# Side-chain swaps in a minibinder against 8-oxo-dGTP diphosphatase

The binder covers a mixed surface on its target, 8-oxo-dGTP diphosphatase. One part is a turn between two strands, with a phenylalanine in the turn and a tyrosine beside it. The rest is a more polar stretch of strands and loops carrying lysines, an arginine and several glutamates.

Target sequence: MSKNLNIKQVTAAIAIQNGKVLITRRATNEKLAGLWEFPGGKLEANETLFECIEREIKEELGVLCLAKEIFTEAIYEYEFGAIKLIAIFIEFESTEFKLTVHDQAEWCFISELGQYELAPADIPIAKELIKCHQ

Starting minibinder, 80 residues: SMEGMSPAERRRFLAEIAQAYIDEAMALARQLEARGRLTPELREAVNEVQVDLDTDLGIDLEPLIARVRALIERLKERLR

Co-folded model of the target and the binder:
Amino acid sequence: MSKNLNIKQVTAAIAIQNGKVLITRRATNEKLAGLWEFPGGKLEANETLFECIEREIKEELGVLCLAKEIFTEAIYEYEFGAIKLIAIFIEFESTEFKLTVHDQAEWCFISELGQYELAPADIPIAKELIKCHQ
Amino acid sequence: SMEGMSPAERRRFLAEIAQAYIDEAMALARQLEARGRLTPELREAVNEVQVDLDTDLGIDLEPLIARVRALIERLKERLR
Repeated sequence: MSKNLNIKQVTAAIAIQNGKVLITRRATNEKLAGLWEFPGGKLEANETLFECIEREIKEELGVLCLAKEIFTEAIYEYEFGAIKLIAIFIEFESTEFKLTVHDQAEWCFISELGQYELAPADIPIAKELIKCHQ
Repeated sequence: SMEGMSPAERRRFLAEIAQAYIDEAMALARQLEARGRLTPELREAVNEVQVDLDTDLGIDLEPLIARVRALIERLKERLR
């Protein structure tokens, strides 16, 4: 259990406005195309988790945001390793998104997250969000 | 041929190529693991390329493909 010190950390943004959370649809290869996710990305060397999610949001959505606090974490297991997905509450400075790697962005009522085909790693985050906001 | 593709179409095509190479690396890694010969370094390398493709949507795909092709050669050498 403690041997997971080498687990890659991946950040995911949780932005809530008026009971809705932002989700984005991947525009990548066929294997993952059409799946929805909380936007974010892999933690890089020499940055904090908050710096990571703020950087990823600018890169992927073209807007600035402020990271507020960690919401939750989930381990997602791959065949030869794992990642730790770290969900972080953020606040956008602007919602005039310019999508670079996604083909859609939607504000979804938290209670309705289960109606979306989510990327597998994001499912535990969505479940916890629904639980905490019921 | 990528001639006439939009930047988005080209990126999706390259991502498909990257995944195909990663699938090959995964198949080789499974063979090594079945023989007890998959080193911790090779295991981590295989995991990392899959994680990079899945989670870094803006990653430069041509260098990633090159990394995976080099990894495939390392895996093949270990199988000898």

The binder's first two helices and the loop between them gather around target F80. Helix 2 also runs past target Y78, K8 and K42, and the loop after it reaches target R26 and V101. None of these binders was made or tested; all structures and outcomes are computed.

## 1. D52N

In helix 2, binder D52 forms a salt bridge with target K42. The D52N mutant is a poorer predicted binder than the starting design. Asparagine still hydrogen bonds to the lysine and is about the same size as aspartate, so the lost negative charge is the likely cause.

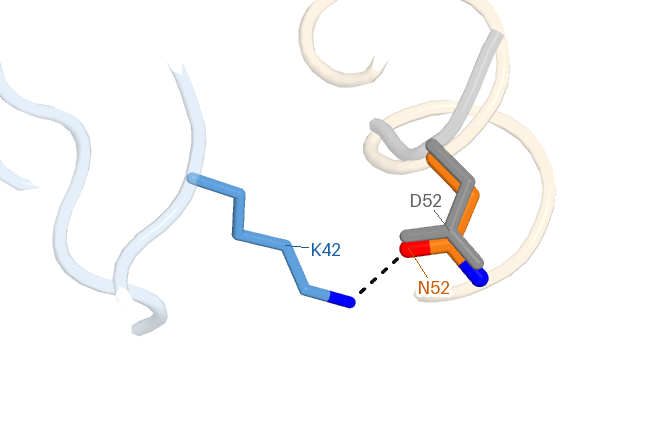
D52N beside target K42, with the old side chain in gray, the new one in orange and the target residue in blue. Each close-up shows one of several predicted models, with close polar atoms joined by dashes; the text goes by what most predictions agree on, which may be fewer bonds.

## 2. L38Y

L38Y changes a binder loop leucine that rests against target F80. Computed binding goes down sharply, and the starting design stays. The mutant cannot be placed reliably on the target, so it is only a guess that tyrosine is too bulky here.

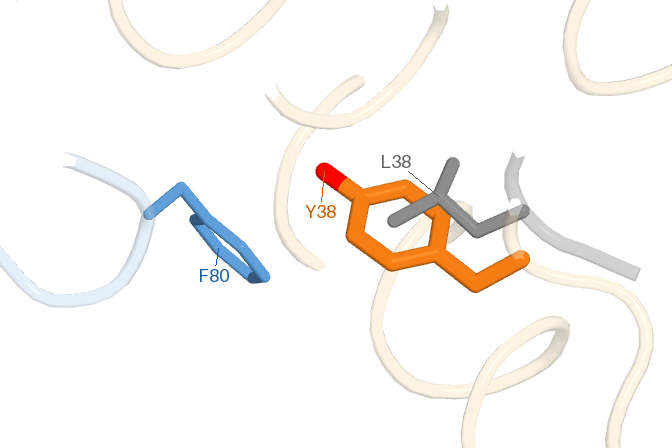
L38Y with target F80.

## 3. N47F

Binder N47, in helix 2, touches target F80 and G81. The N47F swap is computed to be favorable, and this mutant becomes the best design so far. The ring keeps both contacts and adds target N6, K8, Y78 and A82, while binder E44 comes against target N6. Phenylalanine probably buries a patch beside the target's aromatic residues that the small, polar asparagine leaves open.

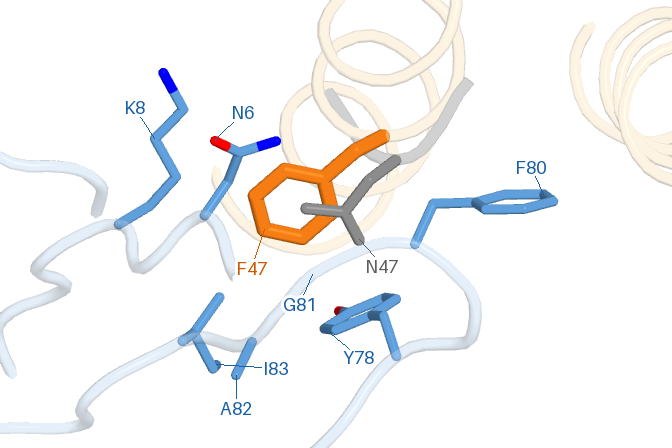
N47F among target N6, K8, Y78, F80, G81 and A82.

## 4. F47N/L57R

F47N/L57R returns the binder's ring at 47 to asparagine and replaces a loop leucine lying against target R26, V101 and H102. Relative to the N47F design, computed binding goes down.

Binder R57 forms salt bridges with target E37 and E60 and a hydrogen bond to the backbone of target G40, but sits close to the positive target R26. Binder N47 again reaches only target F80 and G81. Losing the ring could explain the drop, leaving the arginine's own effect unknown.

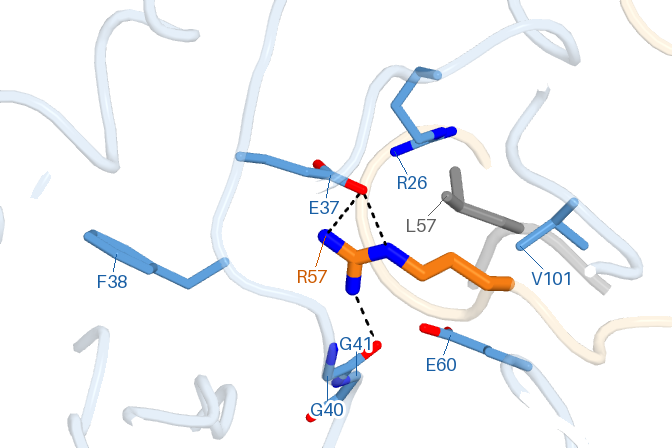
L57R with target R26, E37, G40, E60 and V101.

## 5. F47W

F47W enlarges the binder ring that spans target N6, K8, Y78 and F80 through A82. The result is a much poorer predicted binder. Tryptophan keeps these neighbors and adds target I7, while binder M26 loses target E79. The contacts hardly explain so large a drop, though the bigger ring may strain the fit.

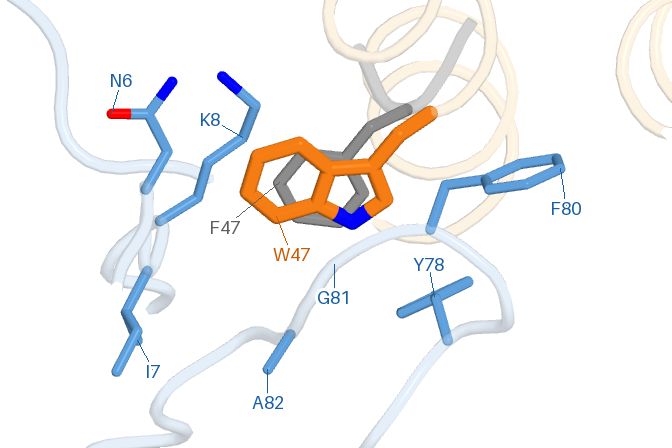
F47W among target N6, I7, K8, Y78 and F80.

## 6. F47P/E48D

The swaps F47P/E48D replace the same ring and shorten the neighboring glutamate, which forms a salt bridge with target K8. Together they are computed to be strongly unfavorable, and no dependable bound structure emerges. Proline may distort helix 2 and aspartate may fall short of the lysine, but the two effects cannot be separated.

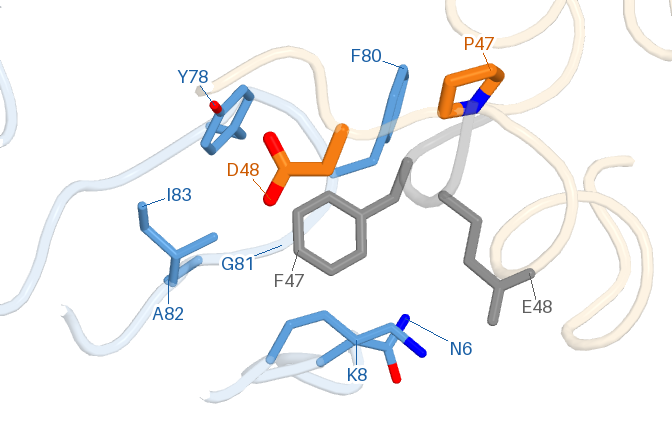
F47P/E48D laid onto the earlier design's pose, near target K8, Y78 and F80.

## 7. R12S/F47M

In R12S/F47M, a helix 1 arginine touching target T28 changes along with the ring beside target Y78 and F80. This mutant is a poorer predicted binder than the best design so far.

Binder S12 only grazes target T28 and N29. Binder M47 holds target K8, F80, G81 and A82 but misses N6 and Y78. A flexible chain plausibly covers this patch less well than a flat ring, although R12S may share the cost.

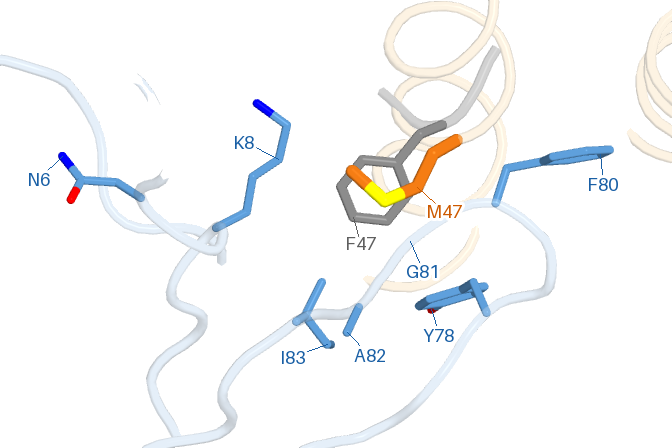
F47M with target N6, K8, Y78, F80, G81 and A82.

## 8. E48K/D52T

Binder E48 and D52 form salt bridges with target K8 and K42, respectively. With E48K/D52T, computed binding goes down steeply. The new lysine finds no lasting partner, and the threonine just brushes target K42. Removing both acids while adding a positive charge probably suits this lysine-bearing surface badly.

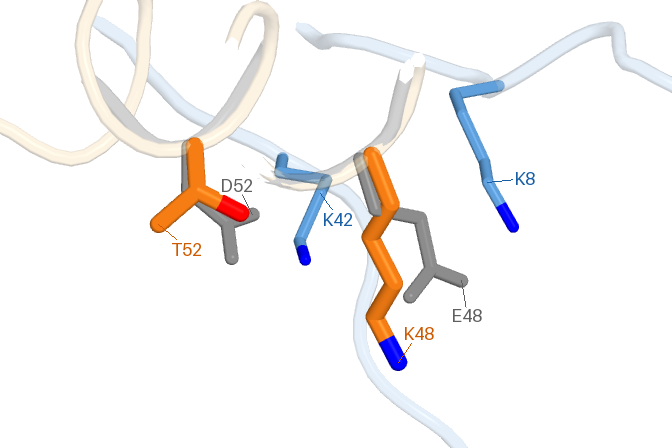
E48K/D52T with target K8 and K42.

## 9. E16G

E16G removes a helix 1 side chain that lightly touches target N29 and L32. Computed binding is essentially unchanged, so N47F remains the best design so far. Glycine makes no steady contact, and binder R11 picks up target V101. The glutamate seems to contribute little.

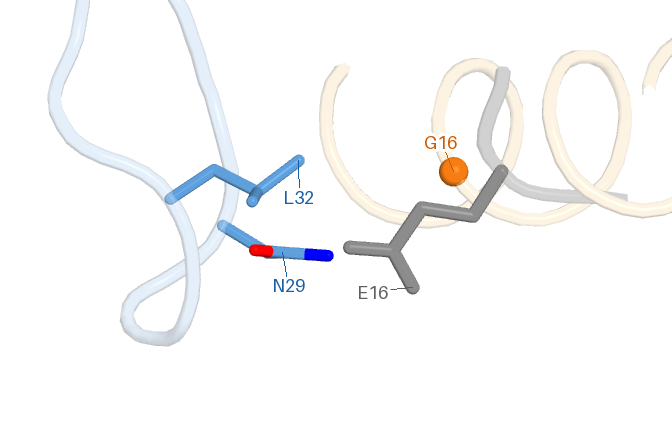
E16G near target N29 and L32.

## 10. E16Y/E33R

E16Y/E33R replaces two binder glutamates, the first skimming target N29 and L32 and the second target F80. The pair is computed to be about neutral and is not kept.

Binder Y16 hardly reaches target N29. Binder R33 lies against target E79 and F80 and forms a salt bridge with the former, while binder F47 loses target N6. The new bridge may be too exposed to water to add much.

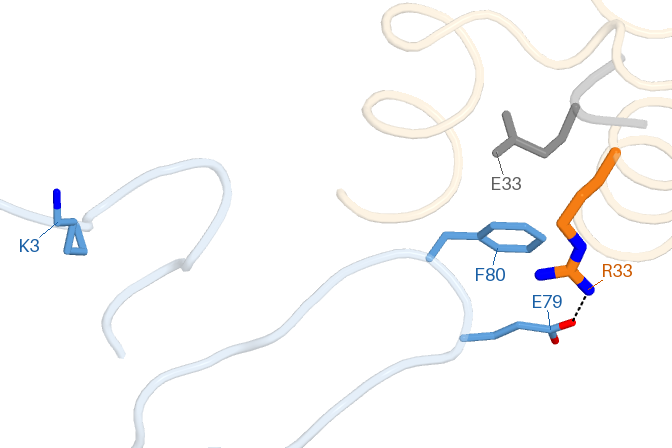
E33R with target K3, E79 and F80.

## 11. E16S/E44F

The E16S/E44F mutant changes the glutamate near target N29 and L32 and a helix 2 glutamate that contacts target N6. It is neither a better nor a poorer predicted binder, and is set aside.

The serine has no stable contact, while the new ring meets target N6 and K8. Binder R11 gains a salt bridge to target E30 and binder Q19 a hydrogen bond to target K31, but binder M26 and T55 lose target E79 and V10, respectively. Gains and losses may cancel.

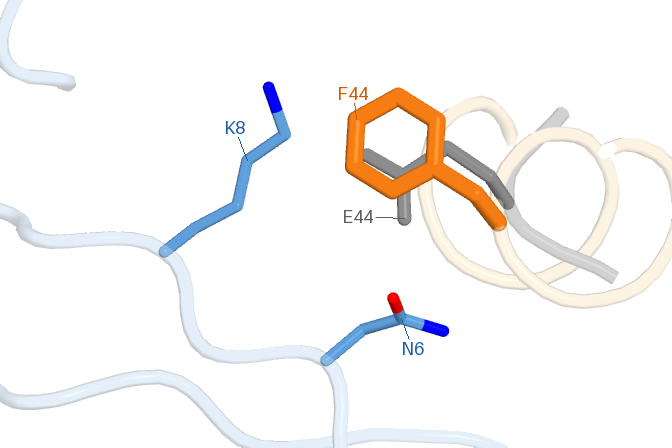
E44F beside target N6 and K8.

## 12. E33I

E33I puts a hydrophobic side chain where the binder's glutamate grazes target F80. Computed binding stays about level, and the swap is not carried forward. Isoleucine settles against target F80, but binder L38 loses its contact with that ring, so one contact may simply replace another.

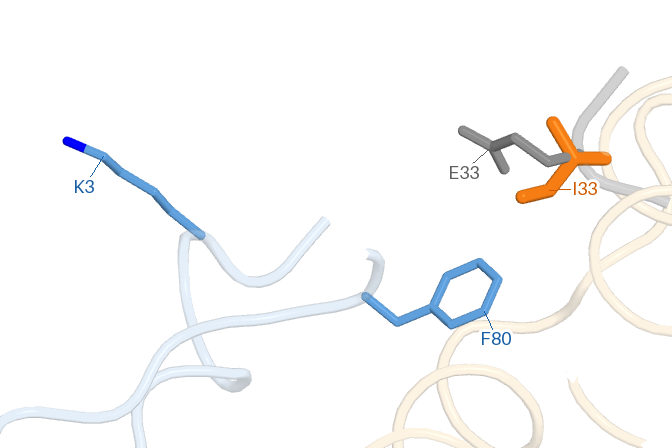
E33I with target K3 and F80.

## 13. R12M/D52P

R12M/D52P replaces the arginine against target T28 and the aspartate paired with target K42. This is a far poorer predicted binder, with no trustworthy placement on the target. Proline cannot form the salt bridge and probably disrupts helix 2, though a contribution from R12M cannot be excluded.

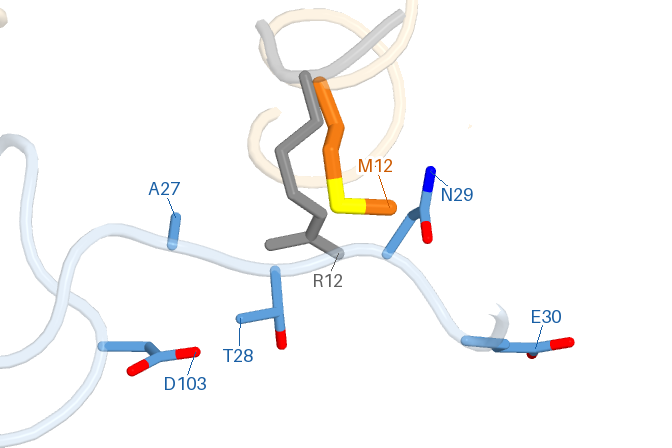
R12M laid onto the earlier design's pose, near target A27, T28, N29, E30 and D103.

## 14. L53Q

Binder L53 makes a backbone hydrogen bond to target R26. L53Q leaves computed binding about where it is, and the best design so far is unchanged. The glutamine lies against target K31 instead, apparently an even trade.

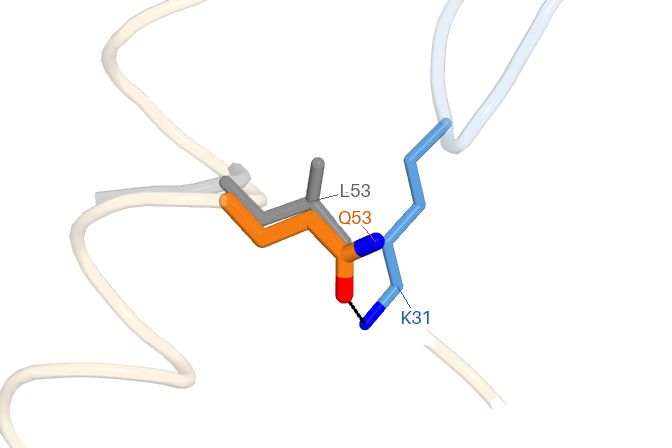
L53Q beside target K31.

## 15. E48Q

E48Q neutralizes the binder glutamate that forms a salt bridge with target K8. The swap is computed to make little difference and is not kept. Glutamine still rests against the lysine and hydrogen bonds to it. A neutral polar partner thus seems sufficient here, in contrast to binder position 52.

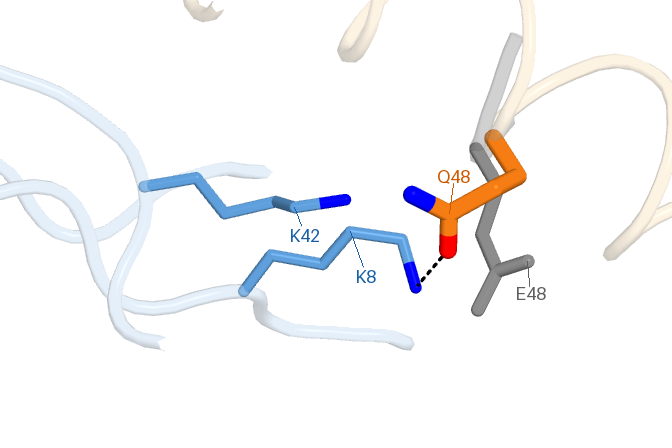
E48Q with target K8 and K42.

## 16. R12A/D54A

Binder R12 touches target T28. Binder D54 lies against target Y78, hydrogen bonds to it, and makes a backbone hydrogen bond to target R26. Trimming both in R12A/D54A is computed to be unfavorable.

Binder A12 contacts target T28 and N29, while binder A54 keeps only the backbone bond. The lost hold on target Y78 is the likelier cause, although neither swap is tried alone.

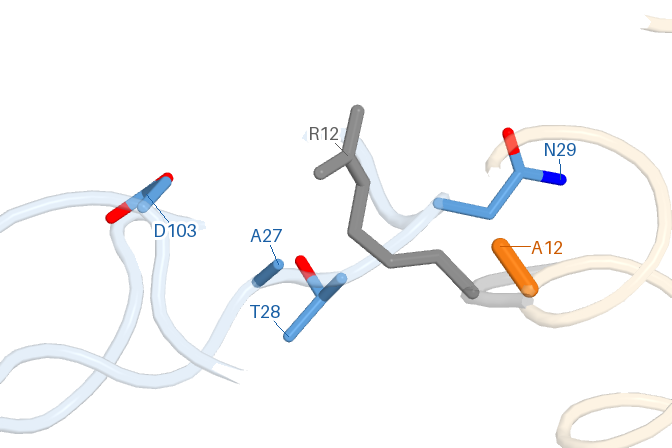
R12A with target A27, T28, N29 and D103.

## 17. R12A/D54G

R12A/D54G again shortens the arginine at target T28, now with glycine replacing the aspartate at target Y78 and R26. Computed binding goes down by a large margin against the best design so far.

The backbone bond survives, but both binder position 54 and binder V51 lose target Y78. Only position 54 differs from the previous mutant, so the deeper drop points to glycine, which probably loosens helix 2.

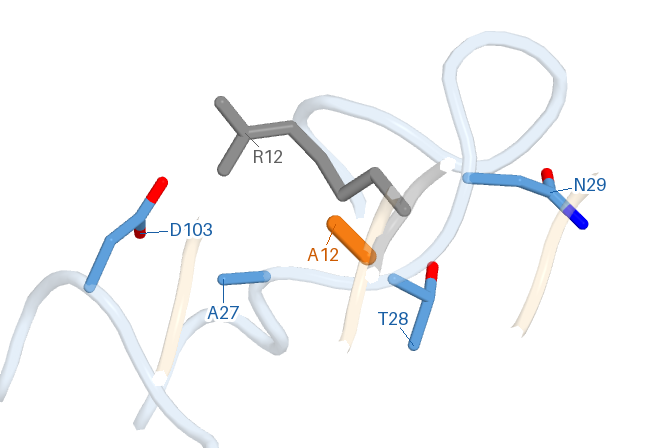
R12A near target A27, T28, N29 and D103.

## 18. A15V/G58R

A15V/G58R enlarges a helix 1 alanine with no regular target contact and a loop glycine that just reaches target V101. Computed binding goes up, making this mutant the best design so far.

Binder V15 brushes target N29 and E30, and binder R58 lies against target E59. Binder R12, T55 and L57 lose target T28, V10 and H102, respectively. A positive side chain beside a glutamate may help, but no salt bridge is modelled, and the gain belongs to the pair of swaps.

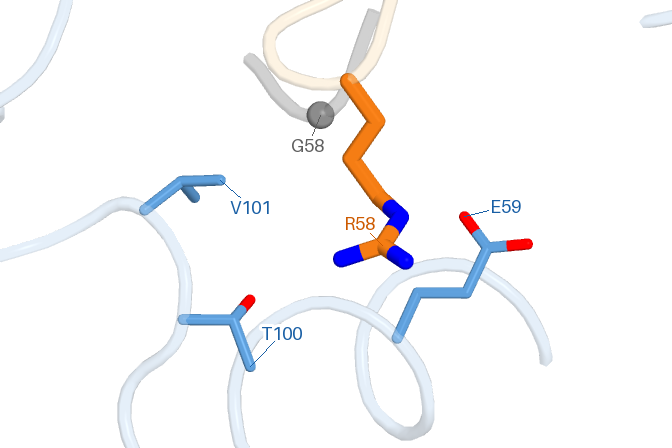
G58R with target E59, T100 and V101.

## 19. R43N/Q50R

In helix 2, binder R43 rests on target F80 and binder Q50 on target Y78. Adding R43N/Q50R to the best design so far gives a poorer predicted binder. Both contacts persist, and the asparagine adds a hydrogen bond to the backbone of target F80, so the contacts do not explain the decline.

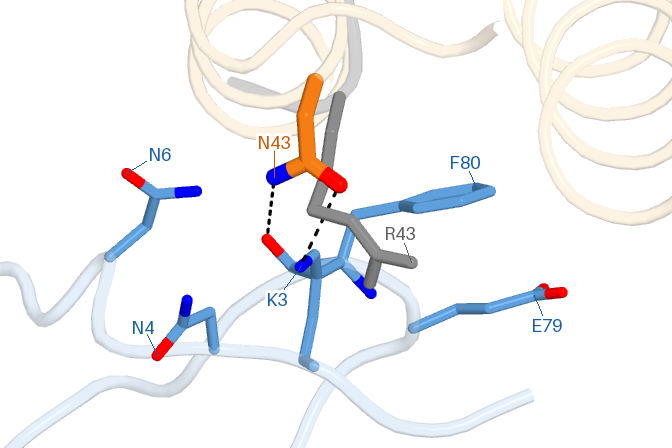
R43N with target K3, N4, N6, E79 and F80.

## The resulting design

The best design overall carries A15V/N47F/G58R. It is a much better predicted binder than the starting design, and its interface is modelled with confidence.

Final sequence: SMEGMSPAERRRFLVEIAQAYIDEAMALARQLEARGRLTPELREAVFEVQVDLDTDLRIDLEPLIARVRALIERLKERLR

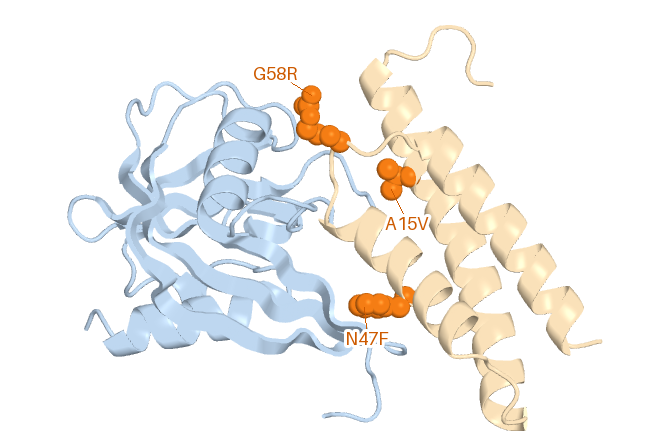
The whole final complex, with the target in pale blue, the binder in pale orange and the A15V/N47F/G58R side chains as orange spheres.

## What this target wants from a binder

The predictions favor close packing around target Y78 and F80. Phenylalanine at binder position 47 is the clearest preference, ahead of asparagine and far ahead of tryptophan. Binder M26, A29, L38, R43 and V46 surround target F80 with hydrophobic or long side chains, while binder Q50, V51 and D54 meet target Y78, the aspartate supplying a hydrogen bond.

Facing the target's lysines, the predictions favor aspartate at binder position 52 and accept glutamate or glutamine at 48. Valine at 15 and arginine at 58 are favored as a pair. Binder positions 16, 33, 44 and 53 tolerate the swaps tried, without a computed gain.

The predictions argue against tryptophan at 47, tyrosine at 38, glycine at 54 and the R43N/Q50R pair. They also disfavor the mutants that put proline in helix 2 or replace the acids at 48 and 52 with lysine and threonine.